# Side-chain replacements in a minibinder against a MarR family regulator

The target, a DNA-binding transcriptional regulator of the MarR family: MDIDARTSKLNDPLETLLGYQLRRASNVMMADLGSRLQAIELRPVEASILTLIDANPGCTQSDLGRSLGIQRANMVPLMLGLTKAGLVDRAPVGGRSQALRLTRTGMERVETVHAIIGAHEARFLRLFAPELREAALEVLRSIRQEGEGASREDKLELPTGG

The starting design, a 77-residue minibinder: GMSKEDAELYAKLEYEAFVDFLNDPEADKTLEGVISEYEESEKKFLELIEKYGSEKIEESYAEFLKAFEDFIEENFL

Co-folded model of the target and the binder:
Amino acid sequence: MDIDARTSKLNDPLETLLGYQLRRASNVMMADLGSRLQAIELRPVEASILTLIDANPGCTQSDLGRSLGIQRANMVPLMLGLTKAGLVDRAPVGGRSQALRLTRTGMERVETVHAIIGAHEARFLRLFAPELREAALEVLRSIRQEGEGASREDKLELPTGG
Amino acid sequence: GMSKEDAELYAKLEYEAFVDFLNDPEADKTLEGVISEYEESEKKFLELIEKYGSEKIEESYAEFLKAFEDFIEENFL
Repeated sequence: MDIDARTSKLNDPLETLLGYQLRRASNVMMADLGSRLQAIELRPVEASILTLIDANPGCTQSDLGRSLGIQRANMVPLMLGLTKAGLVDRAPVGGRSQALRLTRTGMERVETVHAIIGAHEARFLRLFAPELREAALEVLRSIRQEGEGASREDKLELPTGG
Repeated sequence: GMSKEDAELYAKLEYEAFVDFLNDPEADKTLEGVISEYEESEKKFLELIEKYGSEKIEESYAEFLKAFEDFIEENFL
């Protein structure tokens, strides 16, 4: 066992653990994203909500909560903040349901969010050889999908008629 | 603190979130599930009414009670 001198970092047996590296890397990336979004007065969760509404015009608050893993009671104050900021609006769609949409200000804000996300991603992607980008994403997708296996298998059992 | 106007918007959004739940085909809408979601929202409405006492908050609460009553009558009675 070799212990480095005081001018060197500790021997770290955690360095080879996938979960440890993922946690440490995630903390660094979320801090960078949070810092960049703070400049436009958004939290990462709020940016995610705006991005999802932009990609899914007409979605409901229940759709968003399910997608983000956020309980209904915790979604209400988030939606309050976005509505007060003039970024999100609602329109009736029948049966008392309300469809979410971005306001004009919200659409402009999402364009800034996309630029911020792009710069954030570029900071970290330049650490990879270009050939490794898709492999890294596939590893991360595989870990995520392992946790979702039961729900995914159920969805794959239904053949489409068309 | 939250302003009175913010509390009024909160109450409206709470009502709309409850309606979204009632109309969500993926939600647990057994009688027990609906009552659980009703009780969670009722607690929030009563807190807002106690703290702010606004006519608009009471209107949102009345709409919430009506939506629950209608859903129960249509699906369980």

The site combined a largely nonpolar helical patch on the target (V76, P77, M79, L80, T83), a polar stretch from T60 to D63, a loop and strand from G95 to Q98, and the basic residues R66, R72, K84, R90 and R96. Binder helix 1 lay across it, with further contacts from the following loop and helices 2 and 3.

All structures and effects on binding described here were predicted by a model, and none was measured in a laboratory. Each trial was made on, and compared with, the best design so far, called the template.

Trial 1. E16D was predicted to impair binding severely. In the template, E16 on helix 1 formed a salt bridge with target R90 and rested against target Q98. Aspartate keeps the charge but is one methylene shorter and less suited to a helix, either of which could have mattered. The variant could not be placed reliably, so its contacts were unknown.

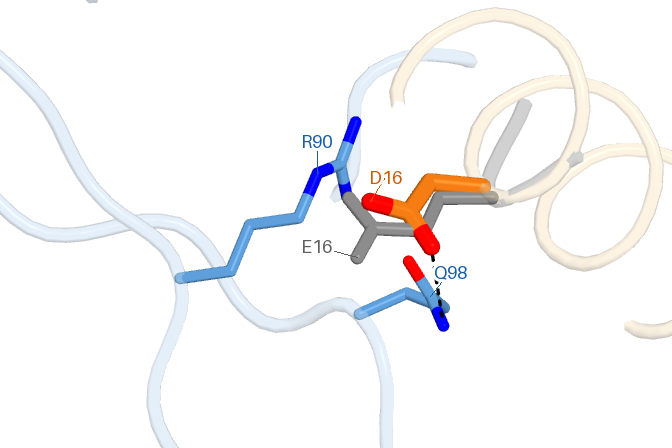
E16D beside target R90 and Q98, with the old side chain in gray, the new one in orange and the target's residues in blue. These views use one predicted model apiece and draw its polar contacts as dashes; only those that persist from model to model count as bonds in the text.

Trial 2. A17G/S36K was computed to be strongly unfavorable. A17 on helix 1 had lain against target R72, whereas S36 on helix 2 had no consistent partner. Glycine removes the contacting methyl group and loosens a helix, and lysine adds positive charge to a binder facing a basic site. The model found no dependable binding mode, and this trial alone could not separate the two effects.

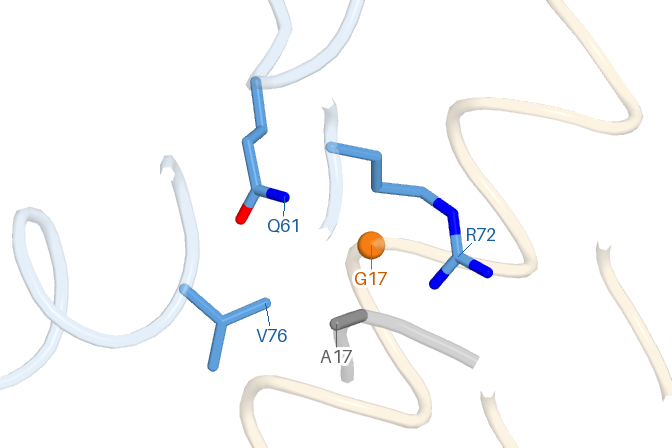
A17G with target Q61, R72 and V76.

Trial 3. S41A left predicted binding about the same. The hydroxyl of S41 on helix 2 had hydrogen-bonded to target R72, which the alanine only grazed, and binder L13 also lost its contact with target R90. The hydrogen bond appeared dispensable, perhaps because binder E14 and E37 already paired with R72. The template was kept.

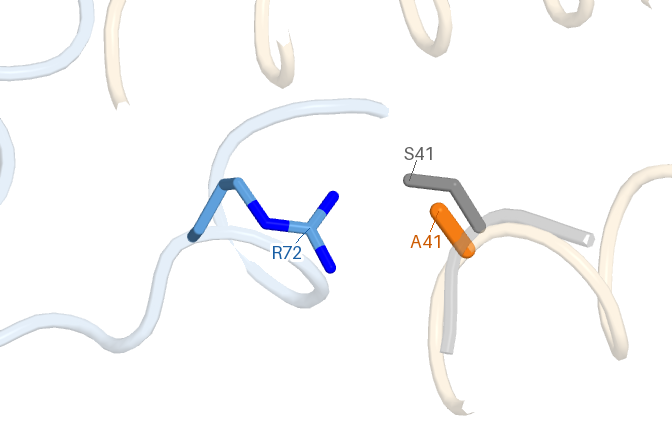
S41A next to target R72.

Trial 4. With E16D/S36K, the design was less likely to bind, by the model. The pair shortened the side chain that had met target R90 and Q98 and put a lysine at a position with no regular contact. The penalty was smaller than for E16D alone, but both complexes were too uncertain to show that the lysine had compensated.

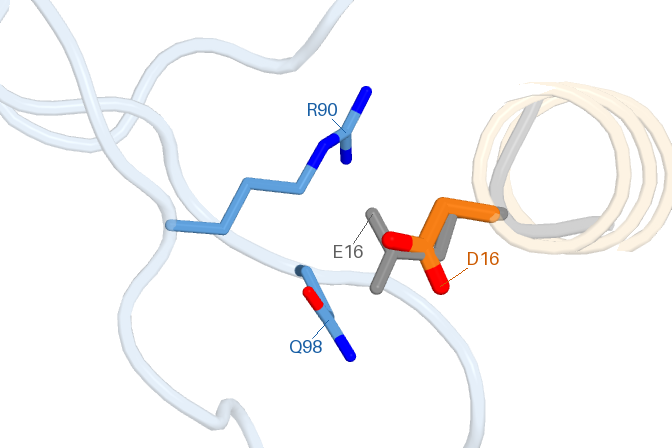
E16D with target R90 and Q98.

Trial 5. A17G alone was predicted to destabilize the complex greatly, so S36K was not needed to explain the loss in trial 2. No trustworthy structure emerged. Alanine probably served both by offering a small nonpolar surface to target R72 and by keeping helix 1 firm in the middle of the interface, and glycine does neither.

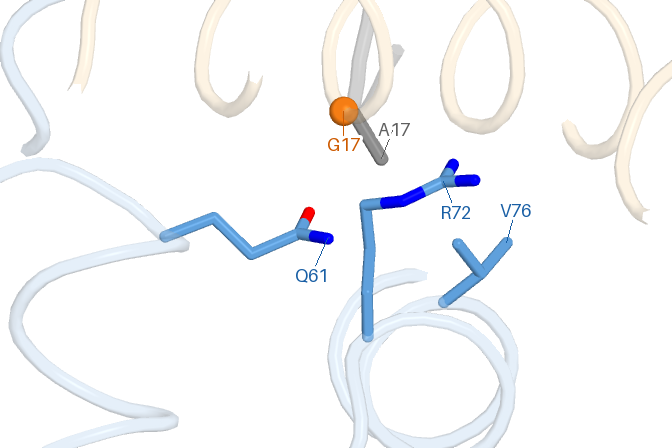
A17G near target Q61, R72 and V76.

Trial 6. The L9A/D20E variant was predicted to bind much more weakly. On helix 1, L9 had nestled against target L80 and T83, and D20 had hydrogen-bonded to the backbone of target Q61. Alanine gives up most of leucine's nonpolar surface, while glutamate may overshoot a backbone partner that has little freedom to move. Either could have been responsible, and the variant's position on the target was unresolved.

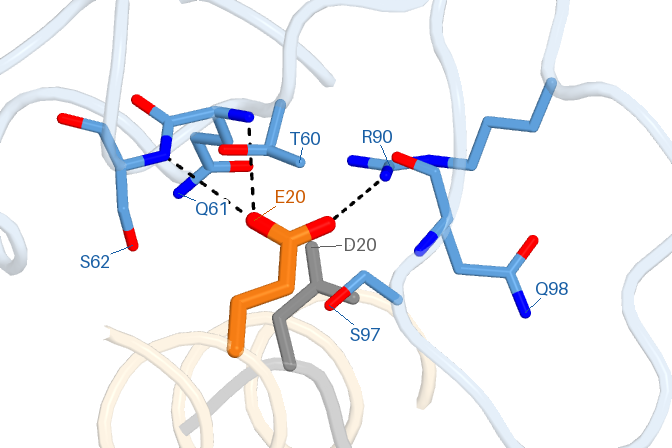
D20E among target T60, Q61, S62, R90, S97 and Q98.

Trial 7. L9D/E40K was computed to be highly unfavorable. It put a carboxylate where leucine had covered target L80 and T83, and reversed the charge of E40 on helix 2, which had touched target A73. The model could not settle on an arrangement. Both variants at position 9 were consistent with a need for nonpolar bulk, although each carried a second replacement that could have caused the loss.

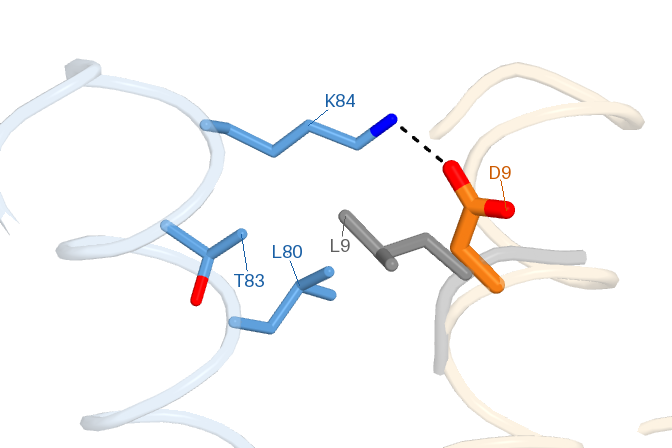
L9D facing target L80, T83 and K84.

Trial 8. Y10W was predicted to impair binding. Y10 on helix 1 had fitted against target V76, P77 and L80, the heart of the nonpolar patch. Tryptophan is also aromatic, but its larger ring system may not have suited the same space. That remained an inference, since the variant had no reliable placement.

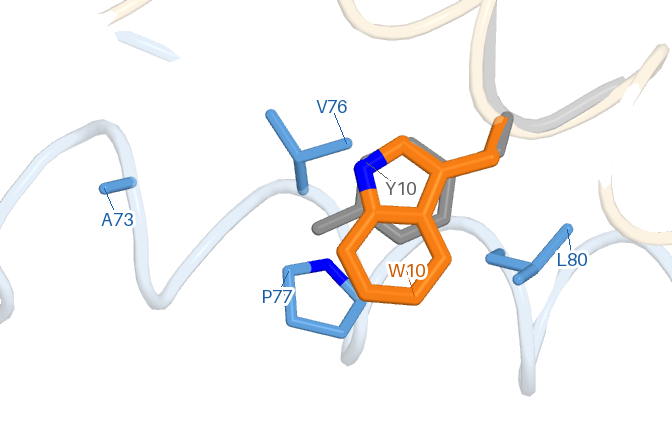
Y10W with target A73, V76, P77 and L80.

Trial 9. D6Y/V19W made the design far less likely to bind, by the model. On helix 1, D6 had formed a salt bridge with target K84, and V19 had leaned on target R96. Tyrosine cannot supply the negative charge, and tryptophan needs much more room than valine. With no credible complex to inspect, lost charge pairing could not be distinguished from crowding.

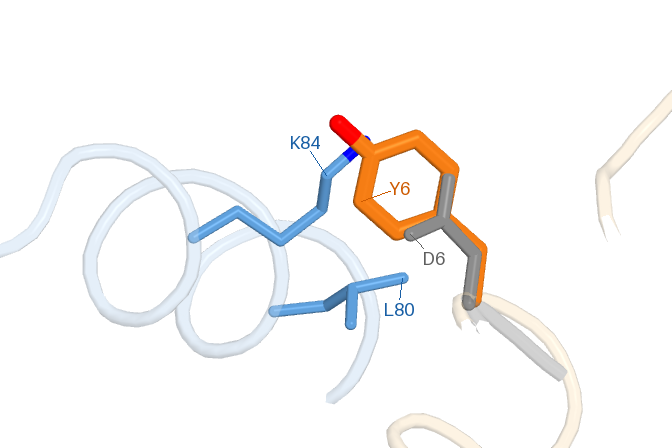
D6Y by target L80 and K84, with the variant laid onto the earlier design's pose.

Trial 10. F18M/E40L was predicted to improve binding greatly, and it became the template. Position 18 on helix 1 only brushed target R72, both before and after. On helix 2, E40 had contacted target A73, whereas L40 merely skimmed R72. Elsewhere, binder F21 came to rest against R72, and binder D24 moved near the like-charged target D63.

The slight contacts of the new side chains did not explain so large a gain. Flexible methionine and helix-favoring leucine may have let the binder's helices settle better around R72, but neither replacement was tested alone.

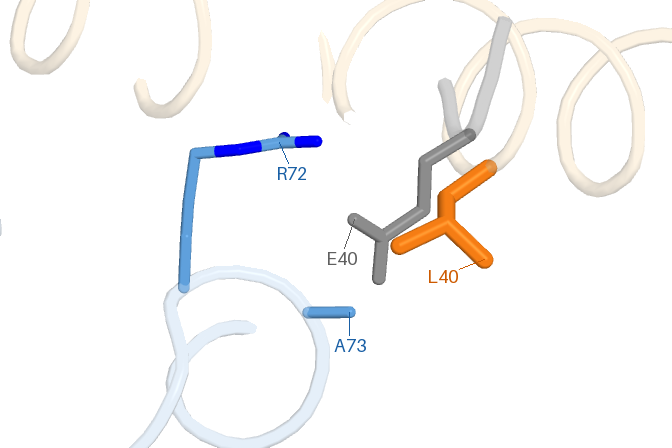
E40L beside target R72 and A73.

Trial 11. E16D/E69K was predicted to destabilize the complex relative to the new template. D16 kept the salt bridge with target R90 but no longer reached target Q98. Position 69 on helix 3 had no lasting target contact as either glutamate or lysine. The lost contact was one possible cause, and a weaker overall attraction to the basic site was another.

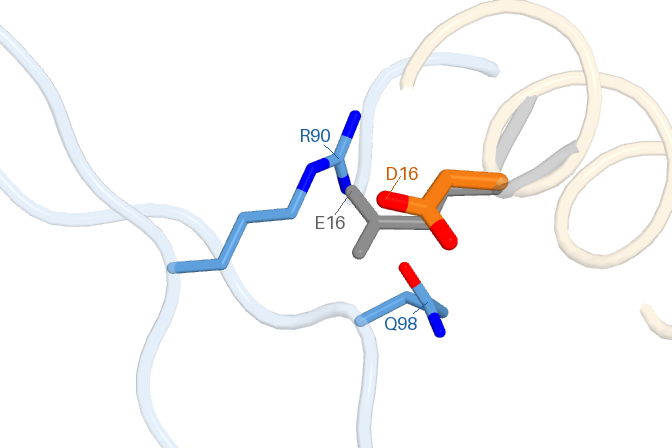
E16D alongside target R90 and Q98.

Trial 12. M18Q/D24Y was computed to be very unfavorable. D24, in the loop after helix 1, had hydrogen-bonded to target S62 and formed a salt bridge with target R66. Tyrosine removed the like-charge pairing with target D63, but also the carboxylate behind those interactions. Glutamine made position 18, at the fringe of target R72, more polar and might have disturbed the binder's own packing. The resulting complex was too uncertain to divide the blame.

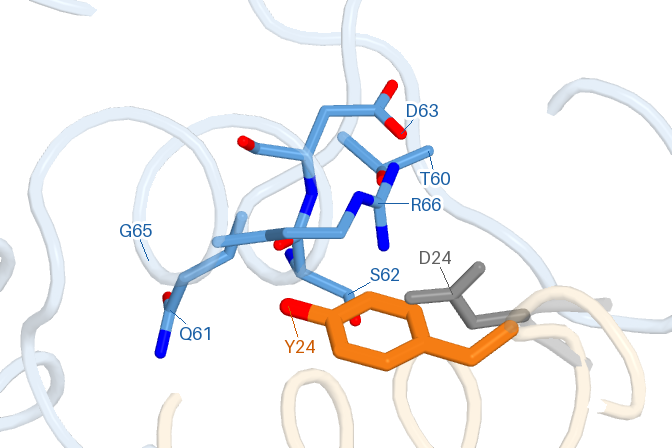
D24Y with target T60, Q61, S62, D63, G65 and R66, the variant laid onto the earlier design's pose.

Trial 13. E16D alone, now on the F18M/E40L template, made no appreciable difference to predicted binding and was not adopted. D16 again held the salt bridge with target R90 and gave up target Q98. The contrast with trial 1 suggested that the improved template could absorb a shortening that the starting design could not. It also pointed to E69K, alone or in combination, as the source of the loss in trial 11.

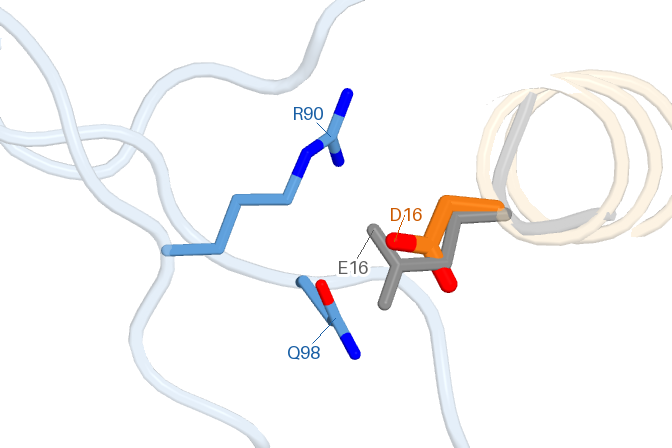
E16D with target R90 and Q98, the old binder laid onto the new pose.

Trial 14. S41A was computed to be roughly neutral on this template too. The hydrogen bond to target R72 again gave way to a glancing contact. Similar results in both backgrounds suggested that the hydroxyl contributed little, and with nothing gained, serine stayed.

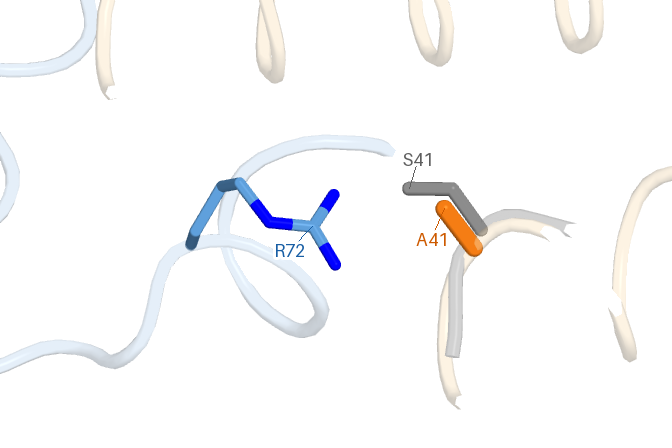
S41A and target R72.

Trial 15. The E16D/K43D variant was predicted to bind far more weakly. E16 had engaged target R90 and Q98, while K43 on helix 2 had no persistent target contact, and the variant could not be positioned with confidence. Since E16D alone was tolerated on this template, K43D or the combination was implicated. Aspartate may have weakened helix 2, which is already rich in acidic residues. Extra negative charge was evidently not helpful everywhere.

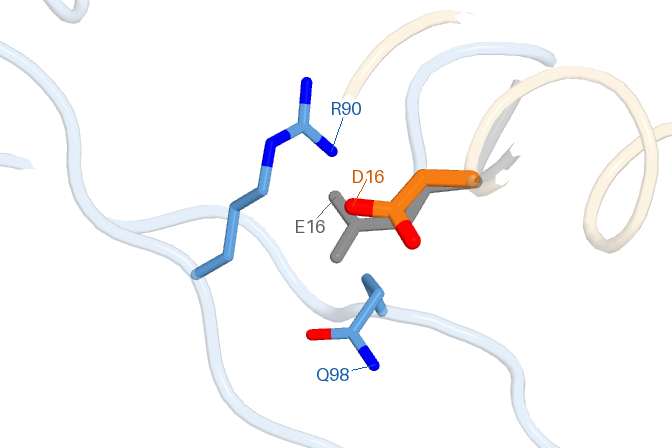
E16D near target R90 and Q98.

Trial 16. K12E was predicted to improve binding and was carried forward. K12 on helix 1 had made no sustained contact with the target, but E12 formed a salt bridge with target R90, joining E16 one helical turn away. Binder L13 also gained a contact with target M79. Exchanging a positive charge for a negative one within reach of the arginine plausibly turned repulsion into attraction and seated the helix more closely.

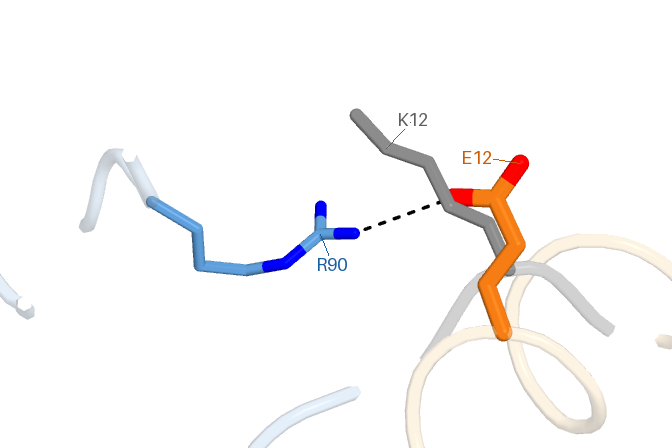
K12E next to target R90.

The best design overall carried K12E/F18M/E40L. It was predicted to bind much more tightly than the starting design, and its interface was modelled with confidence.

The final sequence: GMSKEDAELYAELEYEAMVDFLNDPEADKTLEGVISEYELSEKKFLELIEKYGSEKIEESYAEFLKAFEDFIEENFL

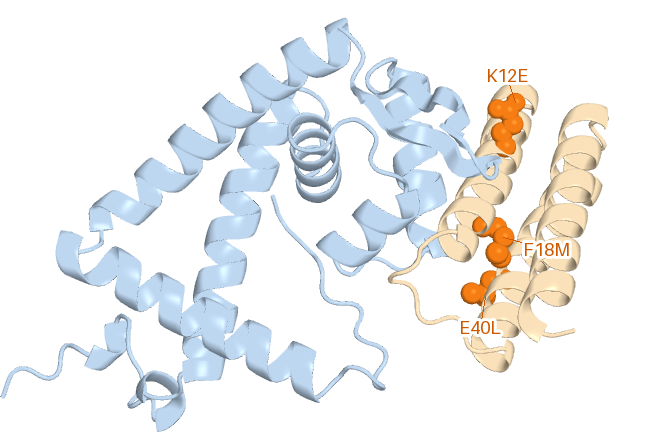
The whole final complex, with the target in pale blue, the binder in pale orange and the side chains that differ from the start as orange spheres.

For this target, the predictions favored a firm helix with a nonpolar face bordered by well-placed acids. Binder L9, Y10 and L13 covered the patch around target L80, with tyrosine preferred to tryptophan at position 10. Binder A17 and F21 lay against target R72, and V19 against target R96. M18 and L40 were favored as a pair, despite little direct contact.

The binder's acids met the target's basic residues: D6 with K84, E12 and E16 with R90, E14 and E37 with R72, D24 with R66, and D70 with R96. Binder D20 and N23 anchored to the target's backbone, at Q61 and Q98 and at G95 respectively. Glutamate was the safer choice at binder position 16, while position 41 accepted serine or alanine.

The predictions argued most directly against glycine at binder position 17, tryptophan at 10 and keeping lysine at 12. Evidence from paired replacements also cautioned against small or charged residues at 9, bulky aromatics at 6, 19 and 24, a longer acid at 20, and charge reversals at 43 and 69. Added negative charge was favored where it had a specific partner on the target.